# Nanobody mutations against a Hyphomicrobiales toxin

The target is a toxin from Hyphomicrobiales, possibly one domain of it: MRVRLSAAARRDLSGIWTYSAKRWNEAQADRYVRLFAESFDGLARGSLKGRSADDIRTGYFKLAVGSHLVFYRMGTAGVIEVVRILHKRMDIDRHL

The starting nanobody, numbered sequentially along the chain: QVKLEESGGGSVQAGGSLRLSCAASGHFSSRSVMGWFRQVPGKEREGVARILLAFGITWYADSVRDRFTISQDNAKNTVYLQMNSLKLEDTAIYYCTLGKRFSGNSGGEYDVWGQGTQVTVSS

In silico complex, binder last:
Amino acid sequence: MRVRLSAAARRDLSGIWTYSAKRWNEAQADRYVRLFAESFDGLARGSLKGRSADDIRTGYFKLAVGSHLVFYRMGTAGVIEVVRILHKRMDIDRHL
Amino acid sequence: QVKLEESGGGSVQAGGSLRLSCAASGHFSSRSVMGWFRQVPGKEREGVARILLAFGITWYADSVRDRFTISQDNAKNTVYLQMNSLKLEDTAIYYCTLGKRFSGNSGGEYDVWGQGTQVTVSS
Repeated sequence: MRVRLSAAARRDLSGIWTYSAKRWNEAQADRYVRLFAESFDGLARGSLKGRSADDIRTGYFKLAVGSHLVFYRMGTAGVIEVVRILHKRMDIDRHL
Repeated sequence: QVKLEESGGGSVQAGGSLRLSCAASGHFSSRSVMGWFRQVPGKEREGVARILLAFGITWYADSVRDRFTISQDNAKNTVYLQMNSLKLEDTAIYYCTLGKRFSGNSGGEYDVWGQGTQVTVSS
């Protein structure tokens, strides 16, 4: 399987790096963002599986990475689409 | 073994635009980060913009945010830096880089560097 990020998810993750770099430092921001890259690889290989998020949006899954939730769905042709990456404390229903 | 070829530099009046290109050749991971650093003579190099090729994740220095856009053409292994609303302080030698870290402001030991291309902004 293959992982693709939506435009919104790319912006989410870019913002996460920027915030983390300002709050701590660039090395820690790199390490934090790498957790997401590793999680996407795990989803692609099938070694990781998120929980159902049907209660929020039908057909969606959620995967915890650090302080964030990766929201994704199964697309066509074995593509996993990451739709959003939201902080656990956000109003998920409003931002998804 | 990886080589970077830069193009698109030149002179422009303040407020104008330029587009830099950087073609990468050789073998490298799709997890690579490509991007741009710049250097004004007598000052340290600074990161400008970077993109993680596999996922299209971008980073921009605060001084260029909302004016510069980094993008990629994966079929050509090429990244672009669209520079709009150019200012006098954007005058520098711009270096394309390729590396493994998503660090925007530091030059790492792992980055492959292009030869540099001059961008000159005049009033």

All structures and binding effects here are computed predictions, not laboratory measurements.

## V33T

What happens when threonine replaces the binder's Val33, a CDR1 residue with no steady target contact?

The design underperforms in silico, and the starting sequence remains the baseline, the best design so far. The complex cannot be modelled with confidence. Contacts do not explain this, though a hydroxyl may suit the site less than a methyl.

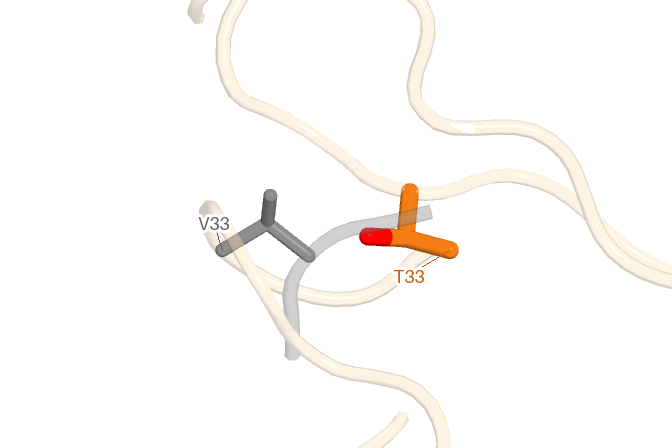
V33T, with no target residue near enough to draw; close-ups show old side chains in gray, new ones in orange and target residues in blue. Throughout, dashed lines are the polar contacts of just the one model drawn; the text goes by what most predictions agree on, which may be fewer bonds.

## F55Y/I57V

In CDR2, Phe55 rests against target Leu5, Ala37 and Phe40, and Ile57 against target Leu5, Leu13 and Ser14. What do an added hydroxyl and a shorter side chain bring?

The pair is predicted to boost binding greatly and becomes the baseline. Tyr55 keeps the ring's contacts, reaches target Val3 and hydrogen-bonds to target Asp41. Val57 trades target Leu5 for Arg10. Tyrosine plausibly suits a hydrophobic patch with a polar rim, but either mutation could drive the gain.

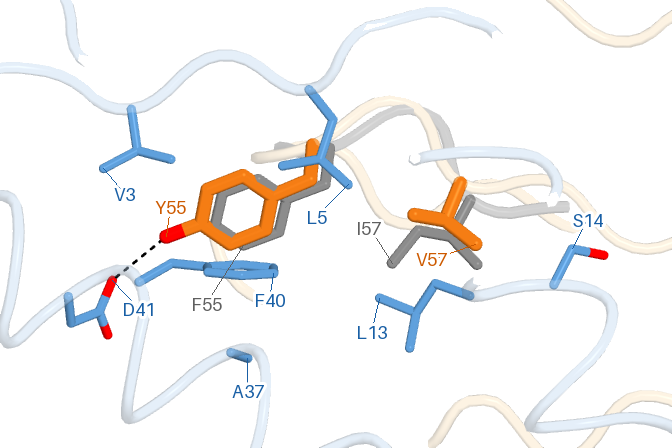
F55Y/I57V with target Val3, Leu5, Leu13, Ser14, Ala37, Phe40 and Asp41.

## R31L/G99R

Arg31 in CDR1 forms a salt bridge with target Asp41, while Gly99 in CDR3 has no steady contact. How does the binder fare with leucine at 31 and arginine at 99?

It is expected to be a stronger binder, and both mutations are carried forward. In a shifted pose, Leu31 lies against target Ala37 and Glu38 and makes a backbone hydrogen bond to target Arg34. Arg99 touches target Ala27 and pairs with target Asp30. Together these may outweigh the losses, which include Tyr55's hydrogen bond to target Asp41.

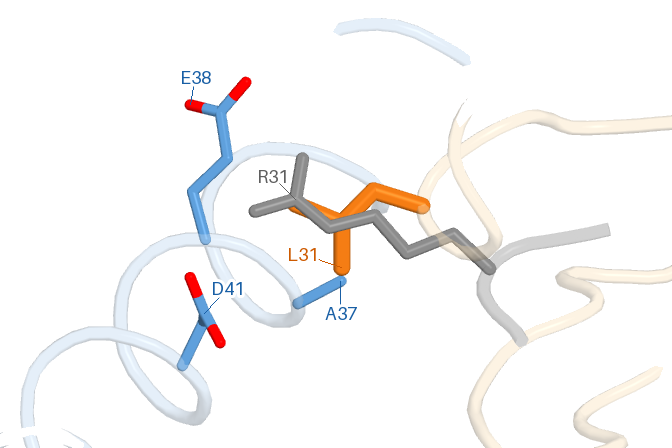
R31L with target Ala37, Glu38 and Asp41.

## V33H

The binder's Val33 now touches target Trp17 and Asp30. What does histidine do there?

It is predicted to destabilize the complex severely and is dropped. The pose shifts, His33 finds no steady partner, and the binder's Leu52 leaves target Trp17 and Ala37. Taken with V33T, this suggests that the position prefers a small, nonpolar side chain.

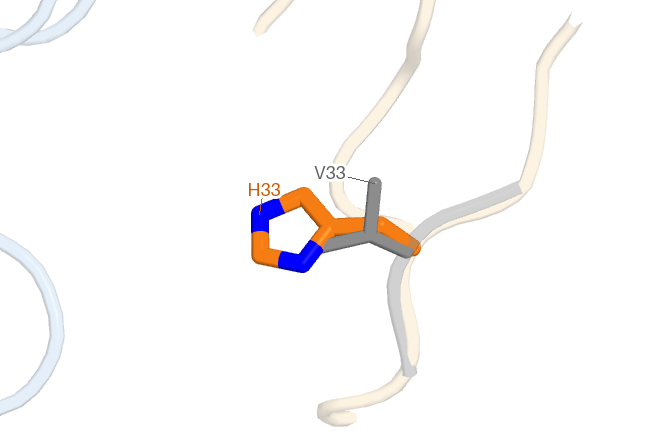
V33H, with the old binder laid onto the new pose and no target residue near enough to draw.

## Y110P

Tyr110 in CDR3 makes no steady target contact. Does proline there matter?

The design outperforms the baseline by a wide margin in silico and replaces it. Pro110 has no steady contact either, but the pose shifts. Leu31 moves from target Ala37 to Asp41, Trp59 gains target Val33, and the binder's own Val33 leaves target Trp17. Proline restricts the backbone, so it may act indirectly by shaping CDR3.

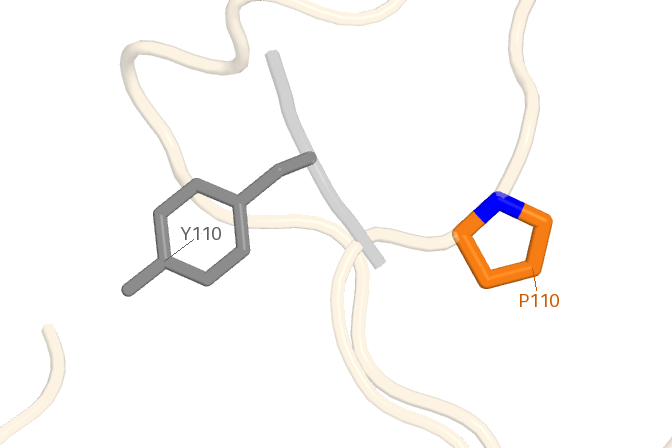
Y110P, with the old binder laid onto the new pose and no target residue near enough to draw.

## R50Y

Arg50 in CDR2 forms salt bridges with target Glu26 and Asp30. How does tyrosine compare?

It is predicted to diminish binding sharply, so arginine stays. Tyr50 manages only a hydrogen bond to target Glu26. The binder's Arg99 picks up target Asp30, but Arg101 loses its bridge to target Asp41. A neutral side chain is probably a poor match for this acidic patch.

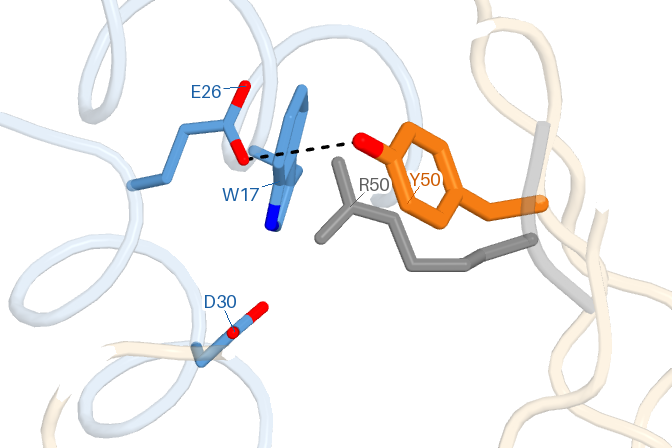
R50Y with target Trp17, Glu26 and Asp30.

## Y55V/W59Y

In CDR2, Tyr55 covers target Val3, Leu5 and Phe40, and Trp59 meets target Trp17 and Val33. What if both shrink?

The design is expected to be a much weaker binder and is set aside. No reliable binding arrangement emerges. Smaller side chains may leave both hydrophobic patches underfilled, though the effects cannot be separated.

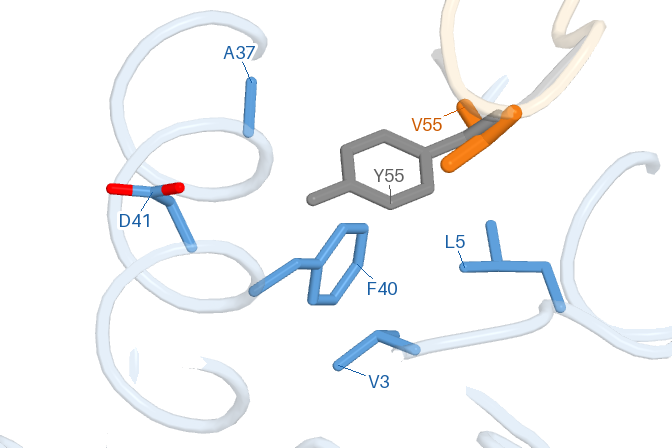
Y55V, laid onto the baseline's pose, with target Val3, Leu5, Ala37, Phe40 and Asp41.

## Y55R/F102K

Tyr55 sits against target Val3, Leu5 and Phe40, while Phe102 in CDR3 only grazes target Glu38. What follows when both rings become positive side chains?

The design underperforms badly in silico, leaving the baseline unchanged. Its placement on the toxin is uncertain. Burying arginine's charge among nonpolar residues would be costly, although Lys102 may also contribute.

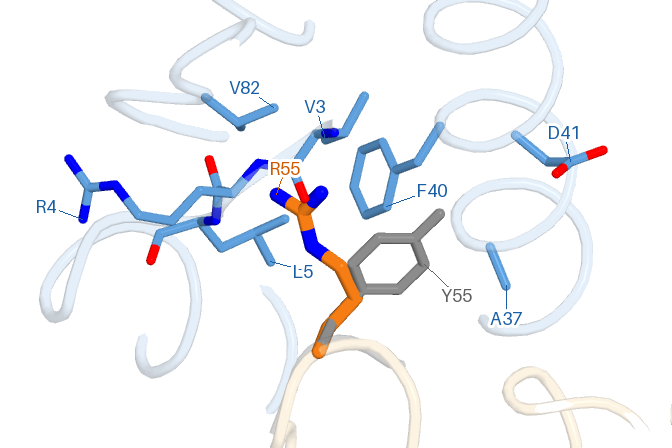
Y55R, laid onto the baseline's pose, with target Val3, Arg4, Leu5, Ala37, Phe40, Asp41 and Val82.

## V57Y

The binder's Val57 nestles against target Arg10, Leu13 and Ser14. What is the effect of an aromatic ring here?

Tyrosine is predicted to destabilize the complex greatly, and valine is retained. The model settles on no dependable pose. The space against this target helix is probably too tight for a ring.

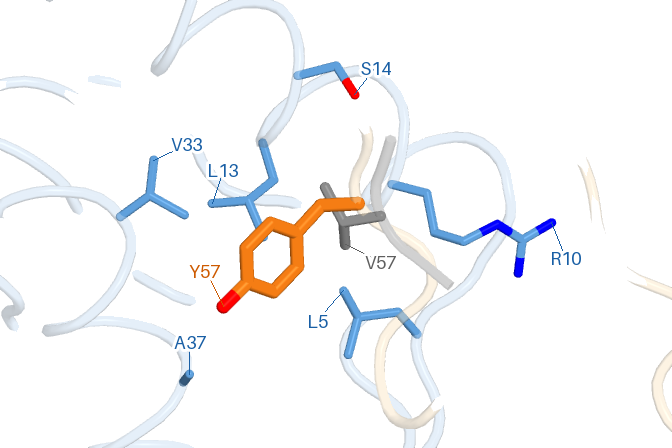
V57Y with target Leu5, Arg10, Leu13, Ser14, Val33 and Ala37.

## Y55A/V57S

Tyr55 and Val57 together cover target Val3, Leu5, Arg10, Leu13, Ser14 and Phe40. How does the binder respond when both are trimmed?

The mutations are predicted to diminish binding steeply and are not kept. The nanobody docks differently, with Ala55 touching target Arg34 and bonding to it through the backbone, and Ser57 merely brushing target Ala37 and Asp41. The original side chains likely anchor CDR2 through their hydrophobic surface.

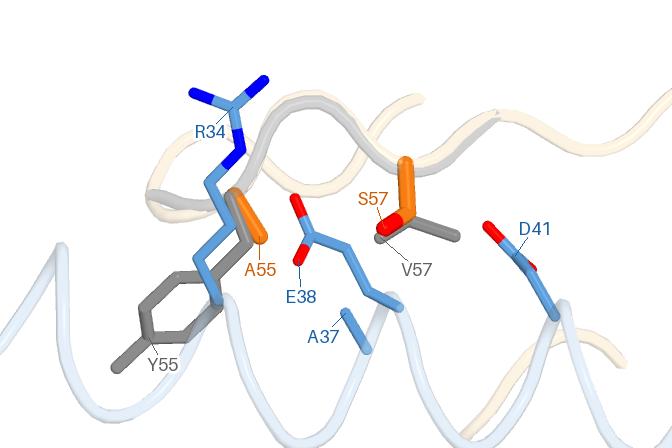
Y55A/V57S, with the old binder laid onto the new pose, beside target Arg34, Ala37, Glu38 and Asp41.

## L31R/W59Y

Leu31 touches target Asp41 and makes a backbone hydrogen bond to target Arg34, while Trp59 spans target Trp17 and Val33. What comes of restoring Arg31 and placing tyrosine at 59?

The design is expected to be a weaker binder, so the baseline stands. Arg31 regains its salt bridge to target Asp41 but lacks the backbone bond, and Tyr59 holds target Trp17 without Val33. The binder's Arg101 also loses target Glu38. These losses may outweigh new hydrogen bonds from Tyr55 to target Asp41 and from Arg65 to target Thr18.

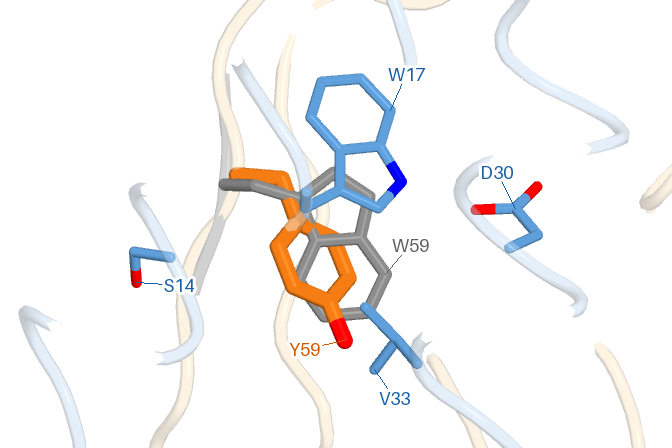
W59Y with target Ser14, Trp17, Asp30 and Val33.

## Y55R/K100Q

Tyr55 fills the patch at target Val3, Leu5 and Phe40, and Lys100 in CDR3 skims target Arg34. What results from arginine at 55 alongside a neutral glutamine at 100?

The design falls far short, underperforming the baseline in silico, and is discarded. No trustworthy pose is found. The similar result for Y55R/F102K points toward their shared arginine, though it is never tested alone.

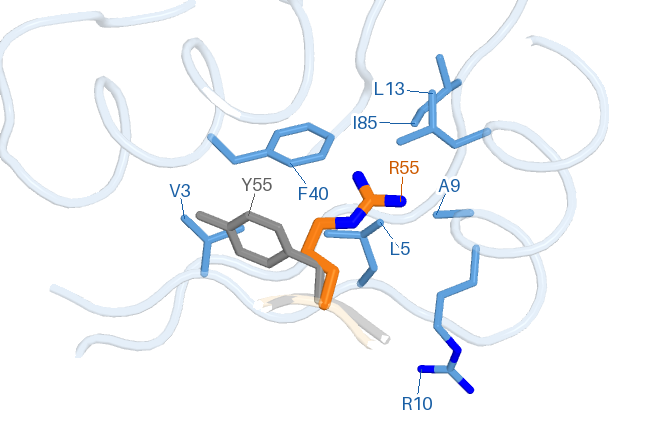
Y55R, laid onto the baseline's pose, with target Val3, Leu5, Ala9, Arg10, Leu13, Phe40 and Ile85.

## R101K

Arg101 in CDR3 bridges target Glu38 and Asp41, close to the like charge of target Arg45. How does lysine, also positive, compare?

It is predicted to destabilize the complex markedly, and Arg101 stays. Lys101 keeps target Asp41 and remains near Arg45, but loses Glu38. Leu31's backbone bond to target Arg34 also disappears. Arginine's broad guanidinium group can probably span the acids in a way that lysine's amine cannot.

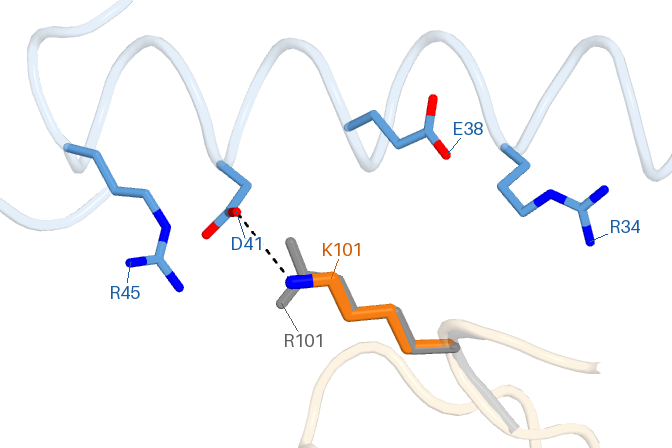
R101K with target Arg34, Glu38, Asp41 and Arg45.

## L31F/R50F

Leu31 meets target Arg34 and Asp41, and Arg50 pairs with target Glu26 and Asp30. What does phenylalanine at both positions do?

The result is expected to be a far weaker binder and goes no further. Its docking is too uncertain to assign contacts. Removing Arg50's charge is a plausible cause, as with R50Y, but the bulk of Phe31 could matter too.

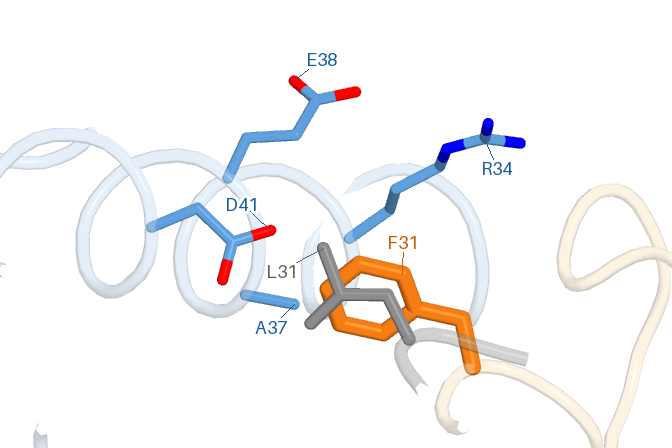
L31F with target Arg34, Ala37, Glu38 and Asp41.

## R101K/G107F

Arg101 pairs with target Glu38 and Asp41, while Gly107, also in CDR3, lightly contacts target Ala27. What happens when lysine at 101 comes with a ring at 107?

The combination is predicted to diminish binding heavily and is not adopted. In a shifted pose, Phe107 lies against target Trp17 and Asp30, with a backbone bond to the latter. Lys101, however, only grazes target Arg34, and Arg50 loses target Glu26. The new packing apparently cannot make up for the lost salt bridges.

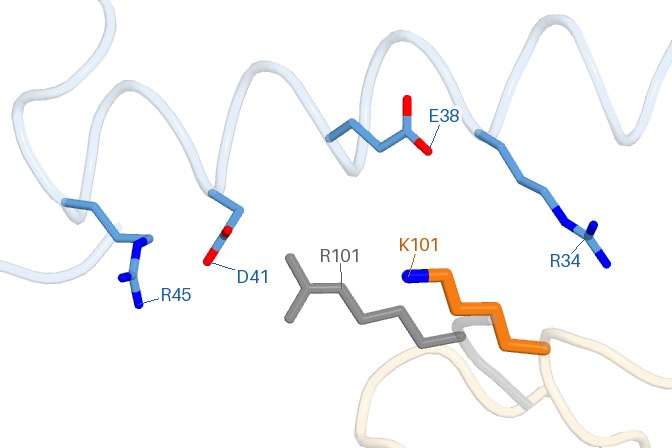
R101K with target Arg34, Glu38, Asp41 and Arg45.

## V57I/G107A

Val57 contacts target Arg10, Leu13 and Ser14, and Gly107 brushes target Ala27. What difference does an extra carbon on each make?

The design underperforms substantially in silico, so neither mutation is kept. Ile57 trades target Arg10 for Leu5, while Ala107 still only brushes target Ala27. Elsewhere, Leu31 loses its bond to target Arg34, Leu52 leaves target Ala37, and framework Asp62 loses its salt bridge to target Lys22. Either addition might disturb a close fit.

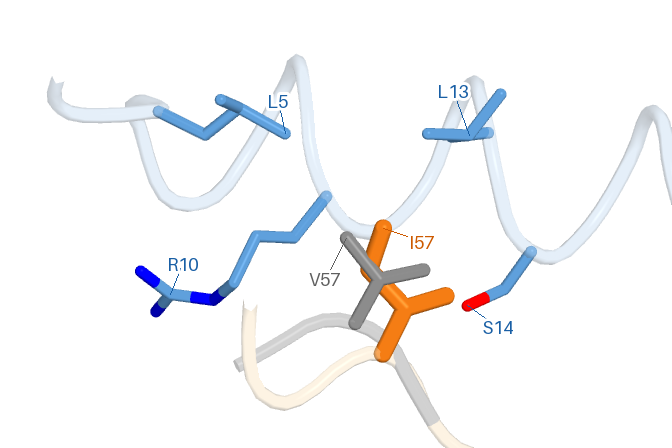
V57I with target Leu5, Arg10, Leu13 and Ser14.

## L52V

Leu52 in CDR2 leans on target Ala37. How does the shorter valine fare?

It is predicted to destabilize the complex considerably, and leucine remains. The binder can no longer be placed reliably. Valine may fail to reach the small target alanine, or its branching near the backbone may distort CDR2.

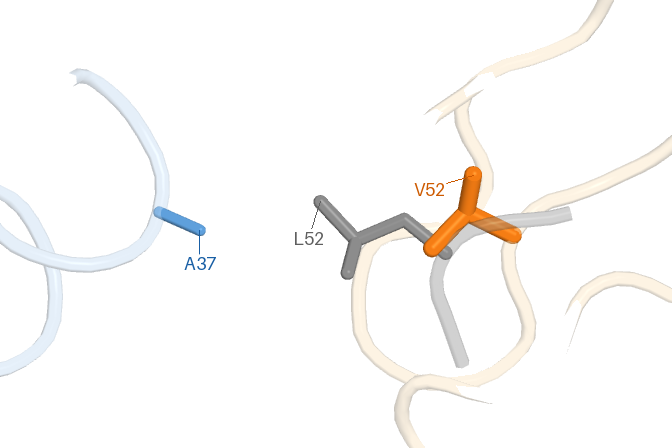
L52V with target Ala37.

## R50T/G108P

Arg50 bridges target Glu26 and Asp30, and Gly108 in CDR3 makes glancing contact with target Ala27 and Asp30. What do threonine and proline change?

This design is expected to be a much weaker binder, and the baseline holds. The pose shifts and neither new residue has a steady contact. The binder's Phe102 settles against target Asp30 and Val33, but Leu31 and Leu52 lose their partners. The missing charge at 50 is again a likely factor, and proline may strain a turn that suits glycine.

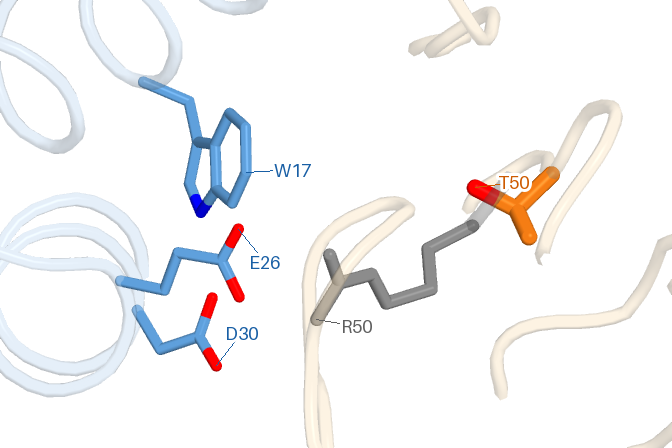
R50T with target Trp17, Glu26 and Asp30.

## L31G/Y55M

Leu31 engages target Arg34 and Asp41, and Tyr55 covers target Val3, Leu5 and Phe40. What is the effect of glycine at 31 with a flexible methionine at 55?

The pair is predicted to diminish binding drastically and is left behind. No convincing complex is modelled. Glycine may loosen CDR1, and methionine, though hydrophobic, lacks a ring's flat surface; either could be responsible.

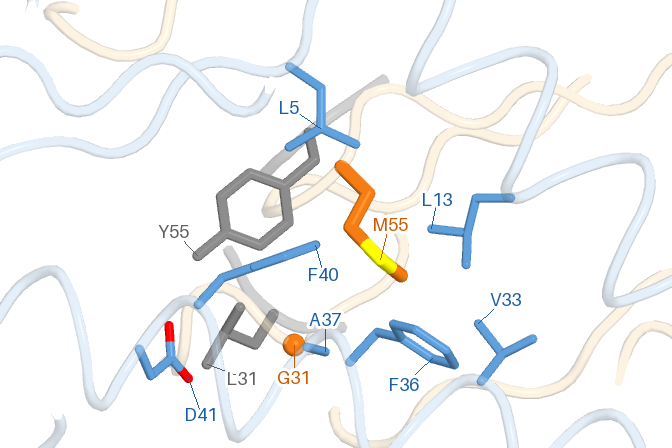
L31G/Y55M with target Leu5, Leu13, Val33, Phe36, Ala37, Phe40 and Asp41.

## The resulting design

The best design carries R31L/F55Y/I57V/G99R/Y110P. It has a confidently modelled interface and is expected to be a far stronger binder than the starting nanobody.

Its sequence: QVKLEESGGGSVQAGGSLRLSCAASGHFSSLSVMGWFRQVPGKEREGVARILLAYGVTWYADSVRDRFTISQDNAKNTVYLQMNSLKLEDTAIYYCTLRKRFSGNSGGEPDVWGQGTQVTVSS

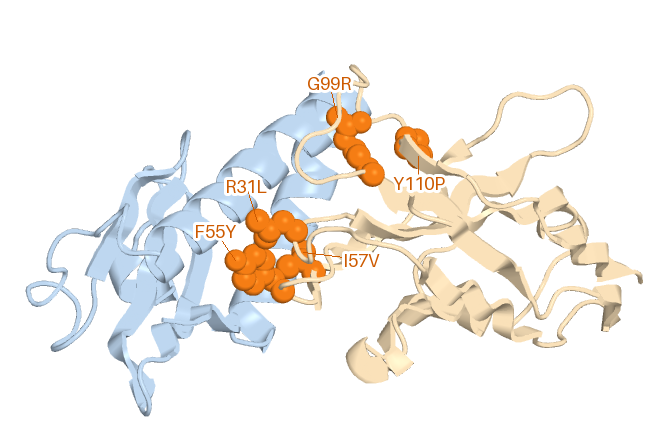
The whole final complex, with the target in pale blue, the binder in pale orange and side chains that differ from the start as orange spheres.

## What this target wants from a binder

The predictions favor a hydrophobic CDR2 surface. It has aromatic Tyr55 over target Val3, Leu5 and Phe40, compact Val57 against target Arg10, Leu13 and Ser14, Leu52 on target Ala37, and broad Trp59 across target Trp17 and Val33. The evidence for 55 and 59 comes only from paired mutations.

They also favor arginines at the acidic patches: Arg50 for target Glu26 and Asp30, and Arg101 for target Glu38 and Asp41. In support, Leu31 touches target Asp41, the backbones of Leu31 and Thr58 bond to target Arg34 and Ser14 respectively, and Asp62 pairs with target Lys22. The binder's Val33 and Pro110 are preferred despite lacking steady contacts in the final model, perhaps because they shape the loops.

The predictions argue against neutralizing position 50, using lysine at 101, shortening Leu52, removing the ring at 55, placing a bulky ring at 57, or putting a polar side chain at the binder's position 33.